Minibinder variants against a bacterial DUF3830 domain-containing protein

A loop tryptophan was the most distinctive residue of the binding site on this target, a bacterial DUF3830 domain-containing protein. The site also took in strands bearing threonines and aliphatic side chains, and loops carrying tyrosines, glutamates and an arginine. All structures and binding effects described here came from computation rather than measurement.

Target sequence: MAKYLEIRFIEQNIAVKARLLEKQMPRTCAGLLRHLPLEGTATHARYSGSEVAVLISNKIHIGRERATCAVLPGDVAYMWLNRDDHYGLEEDVAEIAWFYDRDSQPRMWEGPVRANIFARIEGDTAEFYKASADTRISGVKKVSFKLLQD

Starting design, an 83-residue minibinder: GIRFAGVPIDEKLMRDFVELLKDLGISQETIDKIVADGRKNPNITFKQLMEVVKKYVEKKVARWVMFEFQGIVLYDVVEKMLQ

Co-folded model of the target and the binder:
């Protein structure tokens, strides 16, 4: 049976379901599920197009798994950014991000980065994508990630 | 390590920093406190400014400020090298 990740803008009470890609991405899904639920502060990307990202604890370290720079709207990704691979990065960085429109590519300031696409947003996305886009205007938003029960 | 820790924050970078804080949704009241505190050190560096930020915003927001401002400083350094 497919498992779902709930992504919720907490204060706005706007949520979406994302189907976990456990067959394709077993290491990433397993690695994240053991740490759910998670809460974080989301911000809009400055140079990756229509992307919203949440910095999570860098103790959540998962290796690359089918990592790609090629993303589609609805993709939910985990990224690991090694301090030594990026100019000026103070610490290793782990993040969860999602892409909500056609103009997206995961990027750092030096160029494209690869991401583990581990879930796909499904269902009615209109309110969630509107809130995602609003993050560019209103600033940071509080978000939660939860494994949905059957 | 921190590659930009000792980079001095000039007036242009300070303006870019303020715009970043606005983009992140930090209130003008908090921005004014950060800038006033930072200006107590006229030779403030990147690392020192990030320590000032930590005094006024929650940890998760400070992480975002540091992460985003690193990219802004990089572009400024590269732009000056190309002049």
């Amino acid at each position: 049976m497919a498992k779902y990740l709930e992504i919720r803008f907490i204060e706005q009470n706007i949520a979406v379901k994302a189907r976990l890609l456990e067959k394709q991405m077993p290491r990433t899904c397993a690695g994240l599920l053991r740490h759910l639920p998670l809460e974080g502060t989301a911000t809009h990307a400055r140079y990756s197009g229509s992307e919203v990202a949440v910095l999570i604890s860098n103790k959540i370290h998962i290796g690359r798994e089918r990592a790609t720079c090629a993303v589609l709207p609805g993709d939910v990704a985990y990224m690991w950014l090694n301090r030594d691979d990026h100019y000026g990065l103070e610490e290793d960085v782990a993040e969860i991000a999602w892409f909500y429109d056609r103009d997206s590519q995961p990027r750092m300031w030096e160029g494209p980065v690869r991401a583990n696409i581990f879930a796909r947003i499904e269902g009615d996305t209109a309110e969630f994508y509107k809130a995602s886009a609003d993050t560019r205007i209103s600033g940071v938003k509080k978000v939660s990630f939860k494994l949905l029960q059957d | 390590g921190i590659r930009f820790a000792g980079v001095p924050i000039d007036e242009k970078l300070m303006r870019d920093f303020v715009e970043l804080l606005k983009d992140l949704g930090i209130s003008q009241e908090t921005i004014d406190k950060i800038v006033a505190d930072g200006r107590k050190n006229p030779n403030i560096t990147f690392k020192q400014l990030m320590e000032v930020v930590k005094k006024y915003v929650e940890k998760k927001v400070a992480r975002w400020v540091m992460f985003e401002f690193q990219g802004i400083v990089l572009y400024d350094v590269v732009e000056k090298m190309l002049q």

Each design added one binder mutation to the current lead, the best-ranked sequence at that point, beginning with the starting design.

Judged against the starting design, F to G at position 67 gave a far looser predicted hold on the target. F67, on the binder's fourth helix, had nestled among the target's L81, L89, V93 and M108. With glycine, the binder could not be placed reliably. Losing the ring probably left this hydrophobic patch unfilled, and glycine may also have weakened the helix.

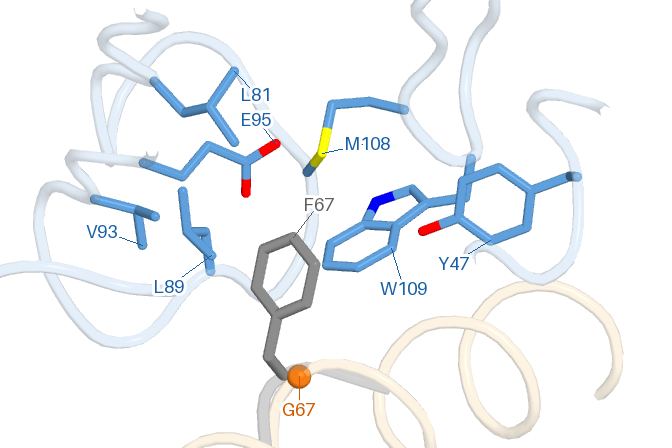
F to G at position 67, overlaid on the earlier pose, with the old side chain in gray, the new residue in orange and target residues including L81, L89, V93 and M108 in blue. Throughout, dashed lines are the polar contacts of just the one model drawn; the text follows the consensus of the predictions, so the two can differ.

In the predictions, L to A at position 20 appeared to compromise binding severely. L20, on the binder's first helix, had only grazed the target's R46, yet the alanine design had no dependable bound arrangement. So slight a contact did not explain the loss; the leucine may have supported the binder's own fold.

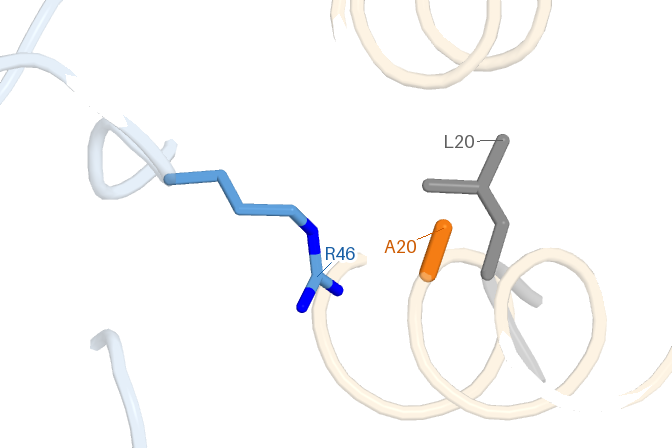
L to A at position 20, beside the target's R46.

With F to V at position 4, the binder was predicted to grip the target better. In this binder loop, phenylalanine had rested against the target's G88. Valine instead lay against the target's E90 and made a backbone hydrogen bond to it, while the binder's Q70 gained a hydrogen bond to that glutamate's backbone. The smaller residue may have let the loop settle closer. This design became the current lead.

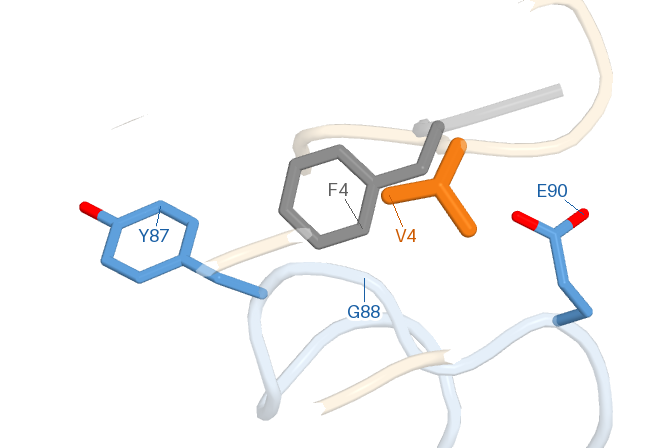
F to V at position 4, with the target's Y87, G88 and E90.

E to Q at position 68 left the modelled hold far looser than the current lead's. The binder's E68, on helix 4, had lain against the target's R46, and in the starting design the two had formed a salt bridge. Glutamine gave no trustworthy placement. Since it is similar in size but neutral, negative charge near the arginine probably mattered.

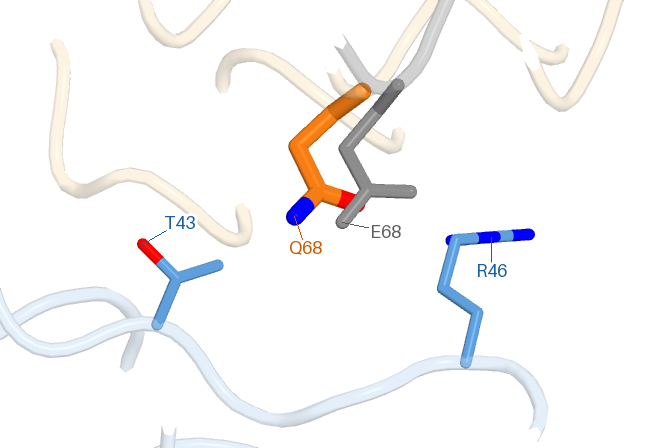
E to Q at position 68, near the target's T43 and R46.

Compared with the current lead, the design with W to L at position 64 had a much weaker predicted hold. The binder's W64, on helix 4, had spread across the target's T41, T43, A53, V54 and L55 and hydrogen-bonded to the T41 backbone. Leucine yielded no convincing complex, plausibly because it offered neither the broad ring nor its hydrogen-bond donor.

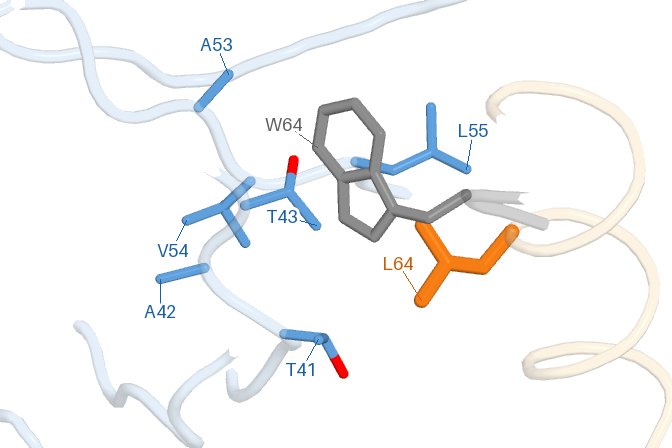
W to L at position 64, with the target's T41, T43, A53, V54 and L55.

By the calculations, I to H at position 2 appeared to damage binding badly. The binder's I2, a loop residue, had leaned on the target's Y87 and shared a backbone-to-backbone hydrogen bond with its G88. Histidine left the binding position uncertain. Although it has the same backbone, its more polar ring may have lost the packing that kept that backbone aligned.

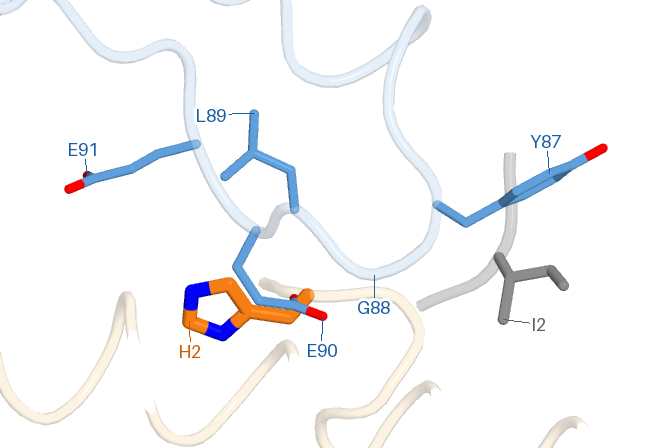
I to H at position 2, overlaid on the earlier pose, by the target's Y87 through E91.

With R to Y at position 3, the computed grip was far worse. The binder's R3 had formed a salt bridge with the target's D84, despite lying near the like charge of the target's R83. The tyrosine design could not be positioned with confidence, suggesting that the salt bridge was worth more to this loop than relief from the repulsion.

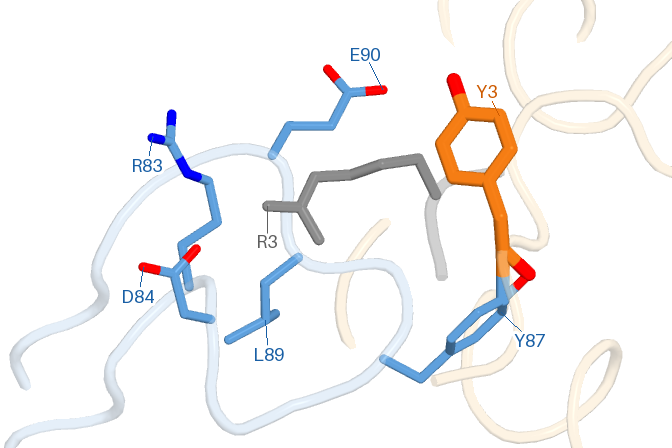
R to Y at position 3, with target residues including R83, D84 and E90.

Y to I at position 75 left the predicted hold tighter than the current lead's. On binder helix 4, tyrosine had pressed against the target's W109 and hydrogen-bonded to its backbone. Isoleucine kept the packing without the bond. The contacts did not explain the gain, though a compact nonpolar side chain may have fitted more easily. The mutation was carried forward alongside the binder's V4.

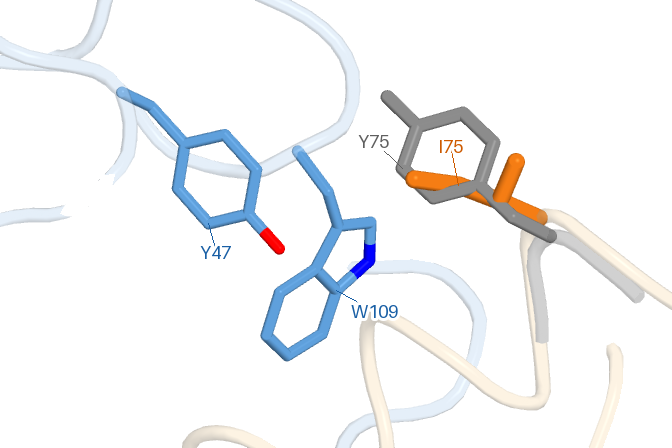
Y to I at position 75, next to the target's Y47 and W109.

Set against the current lead, G to M at position 71 gave a far looser computed hold. The binder's G71, on helix 4, had sat just within reach of the target's Y47 and W109. No reliable complex emerged with methionine. The helix probably passed too close to those rings to admit a long side chain.

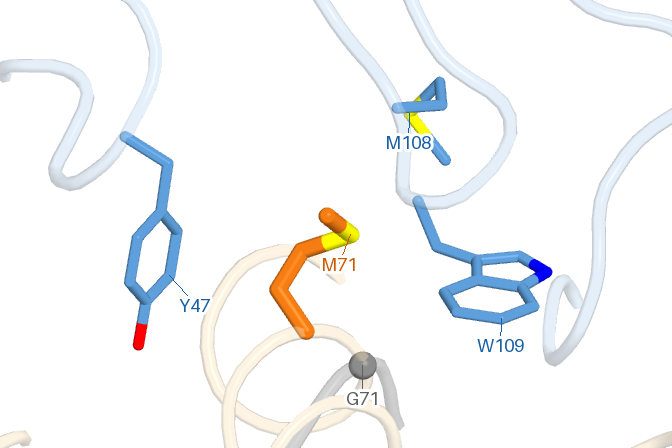
G to M at position 71, with the target's Y47, M108 and W109.

In the modelling, W to I at position 64 appeared to compromise binding. Isoleucine still met the target's T41 and T43 but lost A53, V54, L55 and the backbone hydrogen bond. The binder's K60 also let go of the target's E39 and G40. New contacts, including a salt bridge from the binder's R63 to the target's E91, apparently could not compensate.

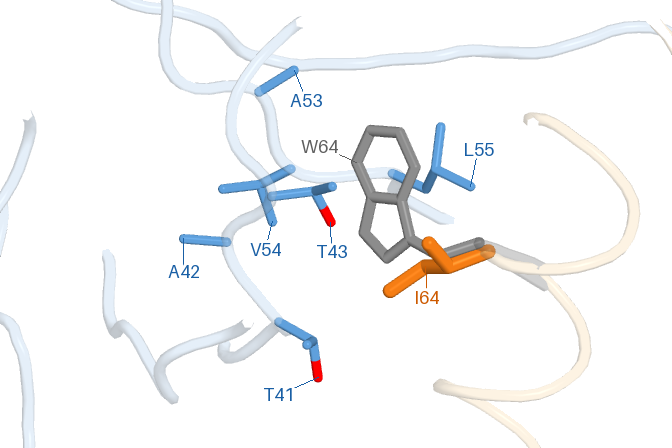
W to I at position 64, facing the target's T41 through T43 and A53 through L55.

With Q to S at position 70, the binder was expected to grip the target worse. Its Q70, on helix 4, had lain against the target's L89 and W109 and hydrogen-bonded to the backbone of E90. Serine only brushed the target's G88 and W109. Though also polar, it was probably too short to span the gap.

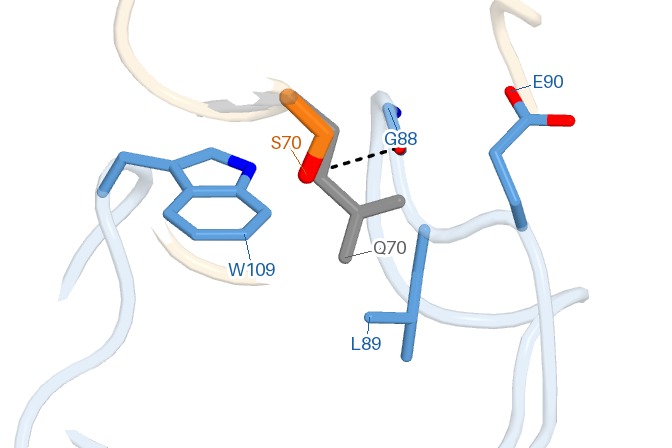
Q to S at position 70, among the target's G88, L89, E90 and W109.

W to F at position 64 left the predicted hold much looser than the current lead's. Where tryptophan had covered the target's strands from T41 to L55, phenylalanine produced no dependable placement. An aromatic ring alone seemed insufficient, perhaps because this one is smaller and has no NH to offer the target's T41 backbone.

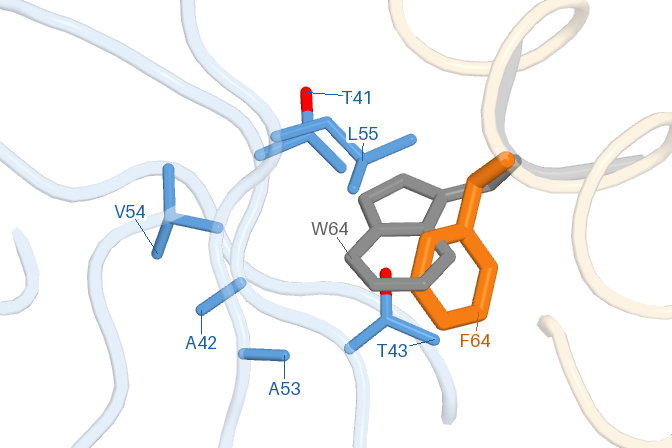
W to F at position 64, with target residues including T41, T43 and L55.

Judged against the current lead, the design with L to I at position 20 had a looser modelled hold. In that lead, the binder's L20 rested against the target's R46, which isoleucine hardly reached. The binder's E68 regained its salt bridge to that arginine without rescuing the design. Together with the alanine result, this suggested that leucine's shape mattered as well as its bulk.

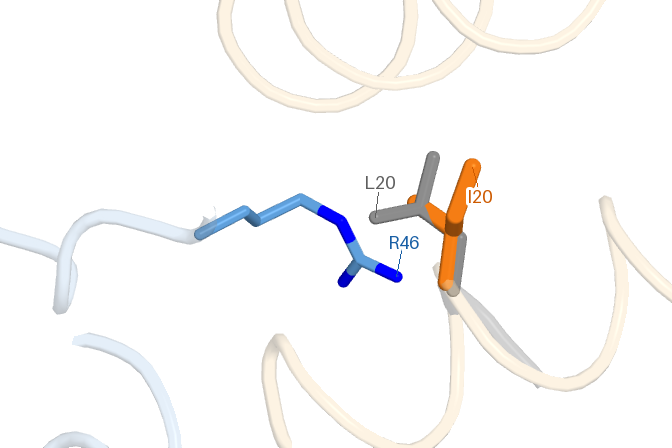
L to I at position 20, alongside the target's R46.

According to the predictions, G to F at position 71 appeared to weaken binding greatly. Glycine had made only glancing contact with the target's Y47 and W109, and with phenylalanine the binder found no convincing position. As with methionine, crowding was the likely cause, however suitable an aromatic partner for those rings might have looked.

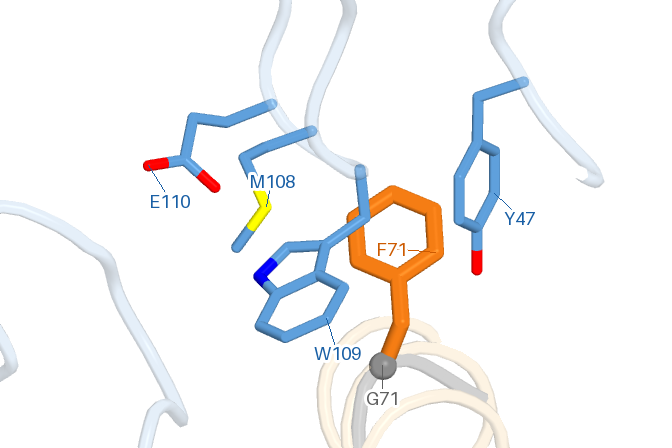
G to F at position 71, overlaid on the earlier pose, with the target's Y47, M108, W109 and E110.

With W to L at position 64, this time in a lead carrying I75, the predicted grip was far worse. Leucine reached only the target's T41 and L55, without the hydrogen bond. The binder's L20 and D23 lost their contacts with the target's R46, and its L24 lost the backbone bond to the target's V140. Gains elsewhere, such as the binder's F46 meeting the target's E90, suggested a shift at the expense of helix 1.

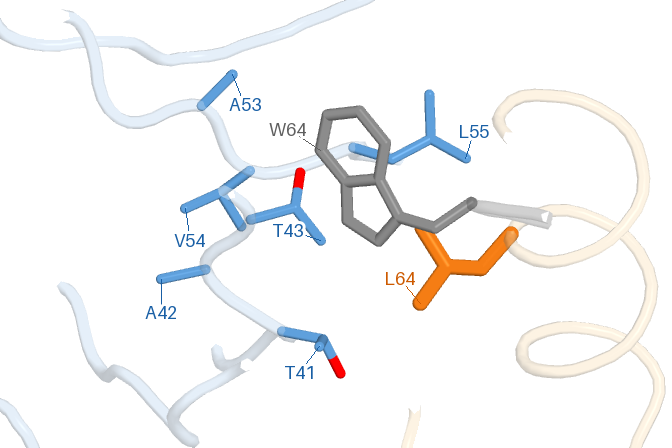
W to L at position 64, over the target's T41 through T43 and A53 through L55.

K to D at position 60 left the computed hold tighter than the current lead's. On binder helix 4, lysine had hydrogen-bonded to the backbone of the target's E39 and touched G40. Aspartate instead sat against the target's T41, hydrogen-bonding to both its backbone and its side chain. A short carboxylate plausibly suited the threonine's closely spaced donors. This design became the current lead, keeping V4 and I75.

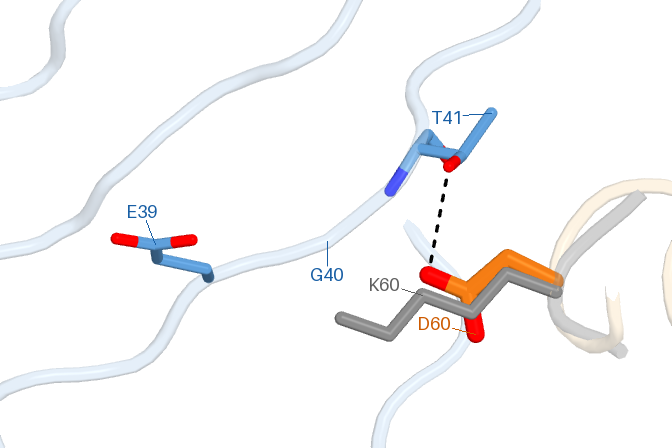
K to D at position 60, with the target's E39, G40 and T41.

Relative to that lead, W to V at position 64 gave a looser predicted hold. Valine touched the target's T41 and T43 but gave up the hydrogen bond and the contacts with A53, V54 and L55. The binder's F67 picked up the target's L55, while its D60 no longer rested against the target's T41. Again, a smaller residue seemed unable to cover the strand surface.

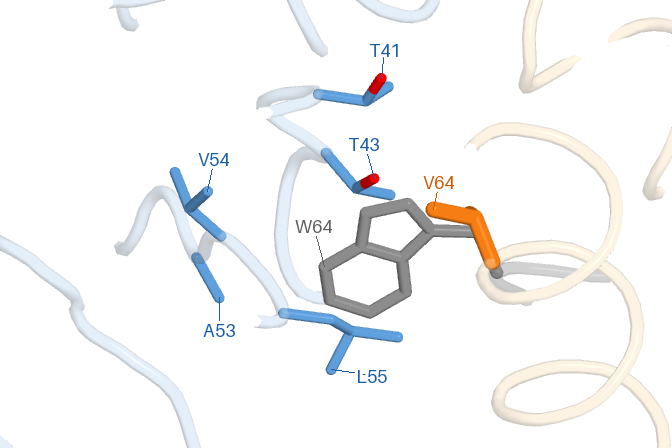
W to V at position 64, near the target's T41, T43, A53, V54 and L55.

In the calculations, L to E at position 24 appeared to compromise binding heavily. This residue on binder helix 1 kept its packing and backbone hydrogen bond with the target's V140, and glutamate even added a hydrogen bond to the target's T43. The contacts therefore did not account for the loss. One possibility was the cost of partly burying a charge.

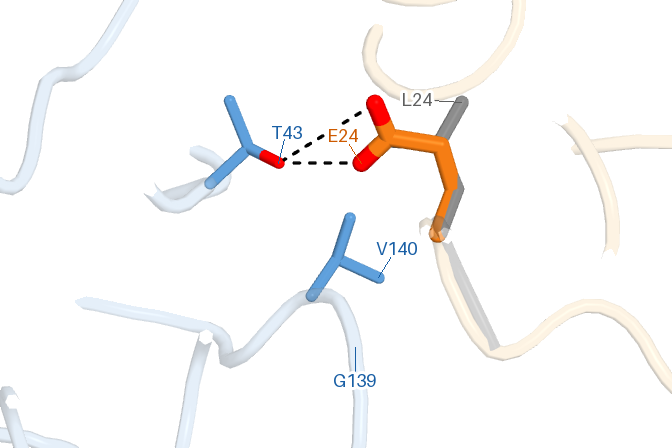
L to E at position 24, with the target's T43, G139 and V140.

With I to L at position 72, the binder was predicted to grip the target about the same. Isoleucine, on binder helix 4, had skimmed the target's R46, and leucine lightly touched both R46 and Y47. A conservative swap at so marginal a contact seemed to matter little, and the current lead was retained.

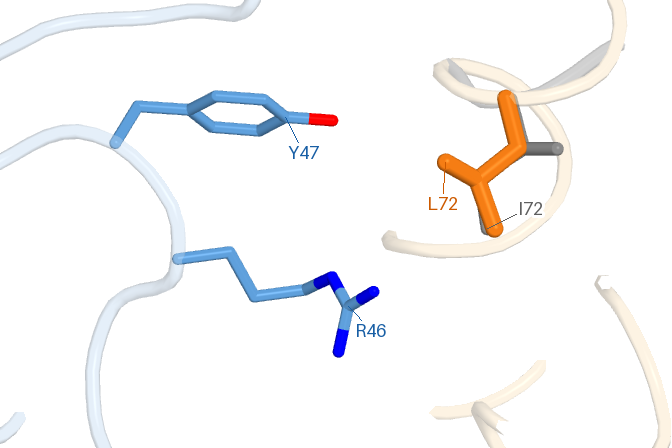
I to L at position 72, beside the target's R46 and Y47.

The best design overall combined F to V at position 4, Y to I at position 75 and K to D at position 60. It ranked far above the starting design in predicted binding, and its interface was modelled with confidence.

Final sequence: GIRVAGVPIDEKLMRDFVELLKDLGISQETIDKIVADGRKNPNITFKQLMEVVKKYVEKDVARWVMFEFQGIVLIDVVEKMLQ

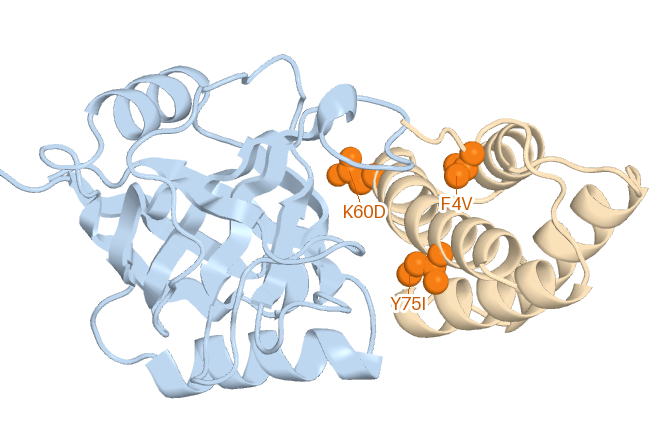
The whole final complex, with the target in pale blue, the binder in pale orange and the side chains that differed from the start as orange spheres.

The predictions favored a binder anchored by helix 4. That meant tryptophan at position 64 to cover the target's strands and bond to its T41 backbone, and phenylalanine at 67 to fill the target's L81, L89, V93 and M108 patch. Around these, they favored aspartate at 60 for the target's T41, glutamate at 68 beside its R46, and glutamine at 70 to reach its E90 backbone. Glycine fared best at 71. Isoleucine outranked tyrosine at 75, although it was not among the final design's main contacts.

Outside that helix, the favored binder loop had isoleucine at 2 against the target's Y87, arginine at 3 paired with its D84, and a compact valine at 4 beside its E90. Helix 1 kept leucines at 20 and 24, facing the target's R46 and V140, with aspartate at 23 bridging to that arginine. The predictions argued against shrinking binder positions 20, 64, 67 or 70, adding bulk at 71, removing the charge at 3 or 68, and placing histidine at 2 or glutamate at 24.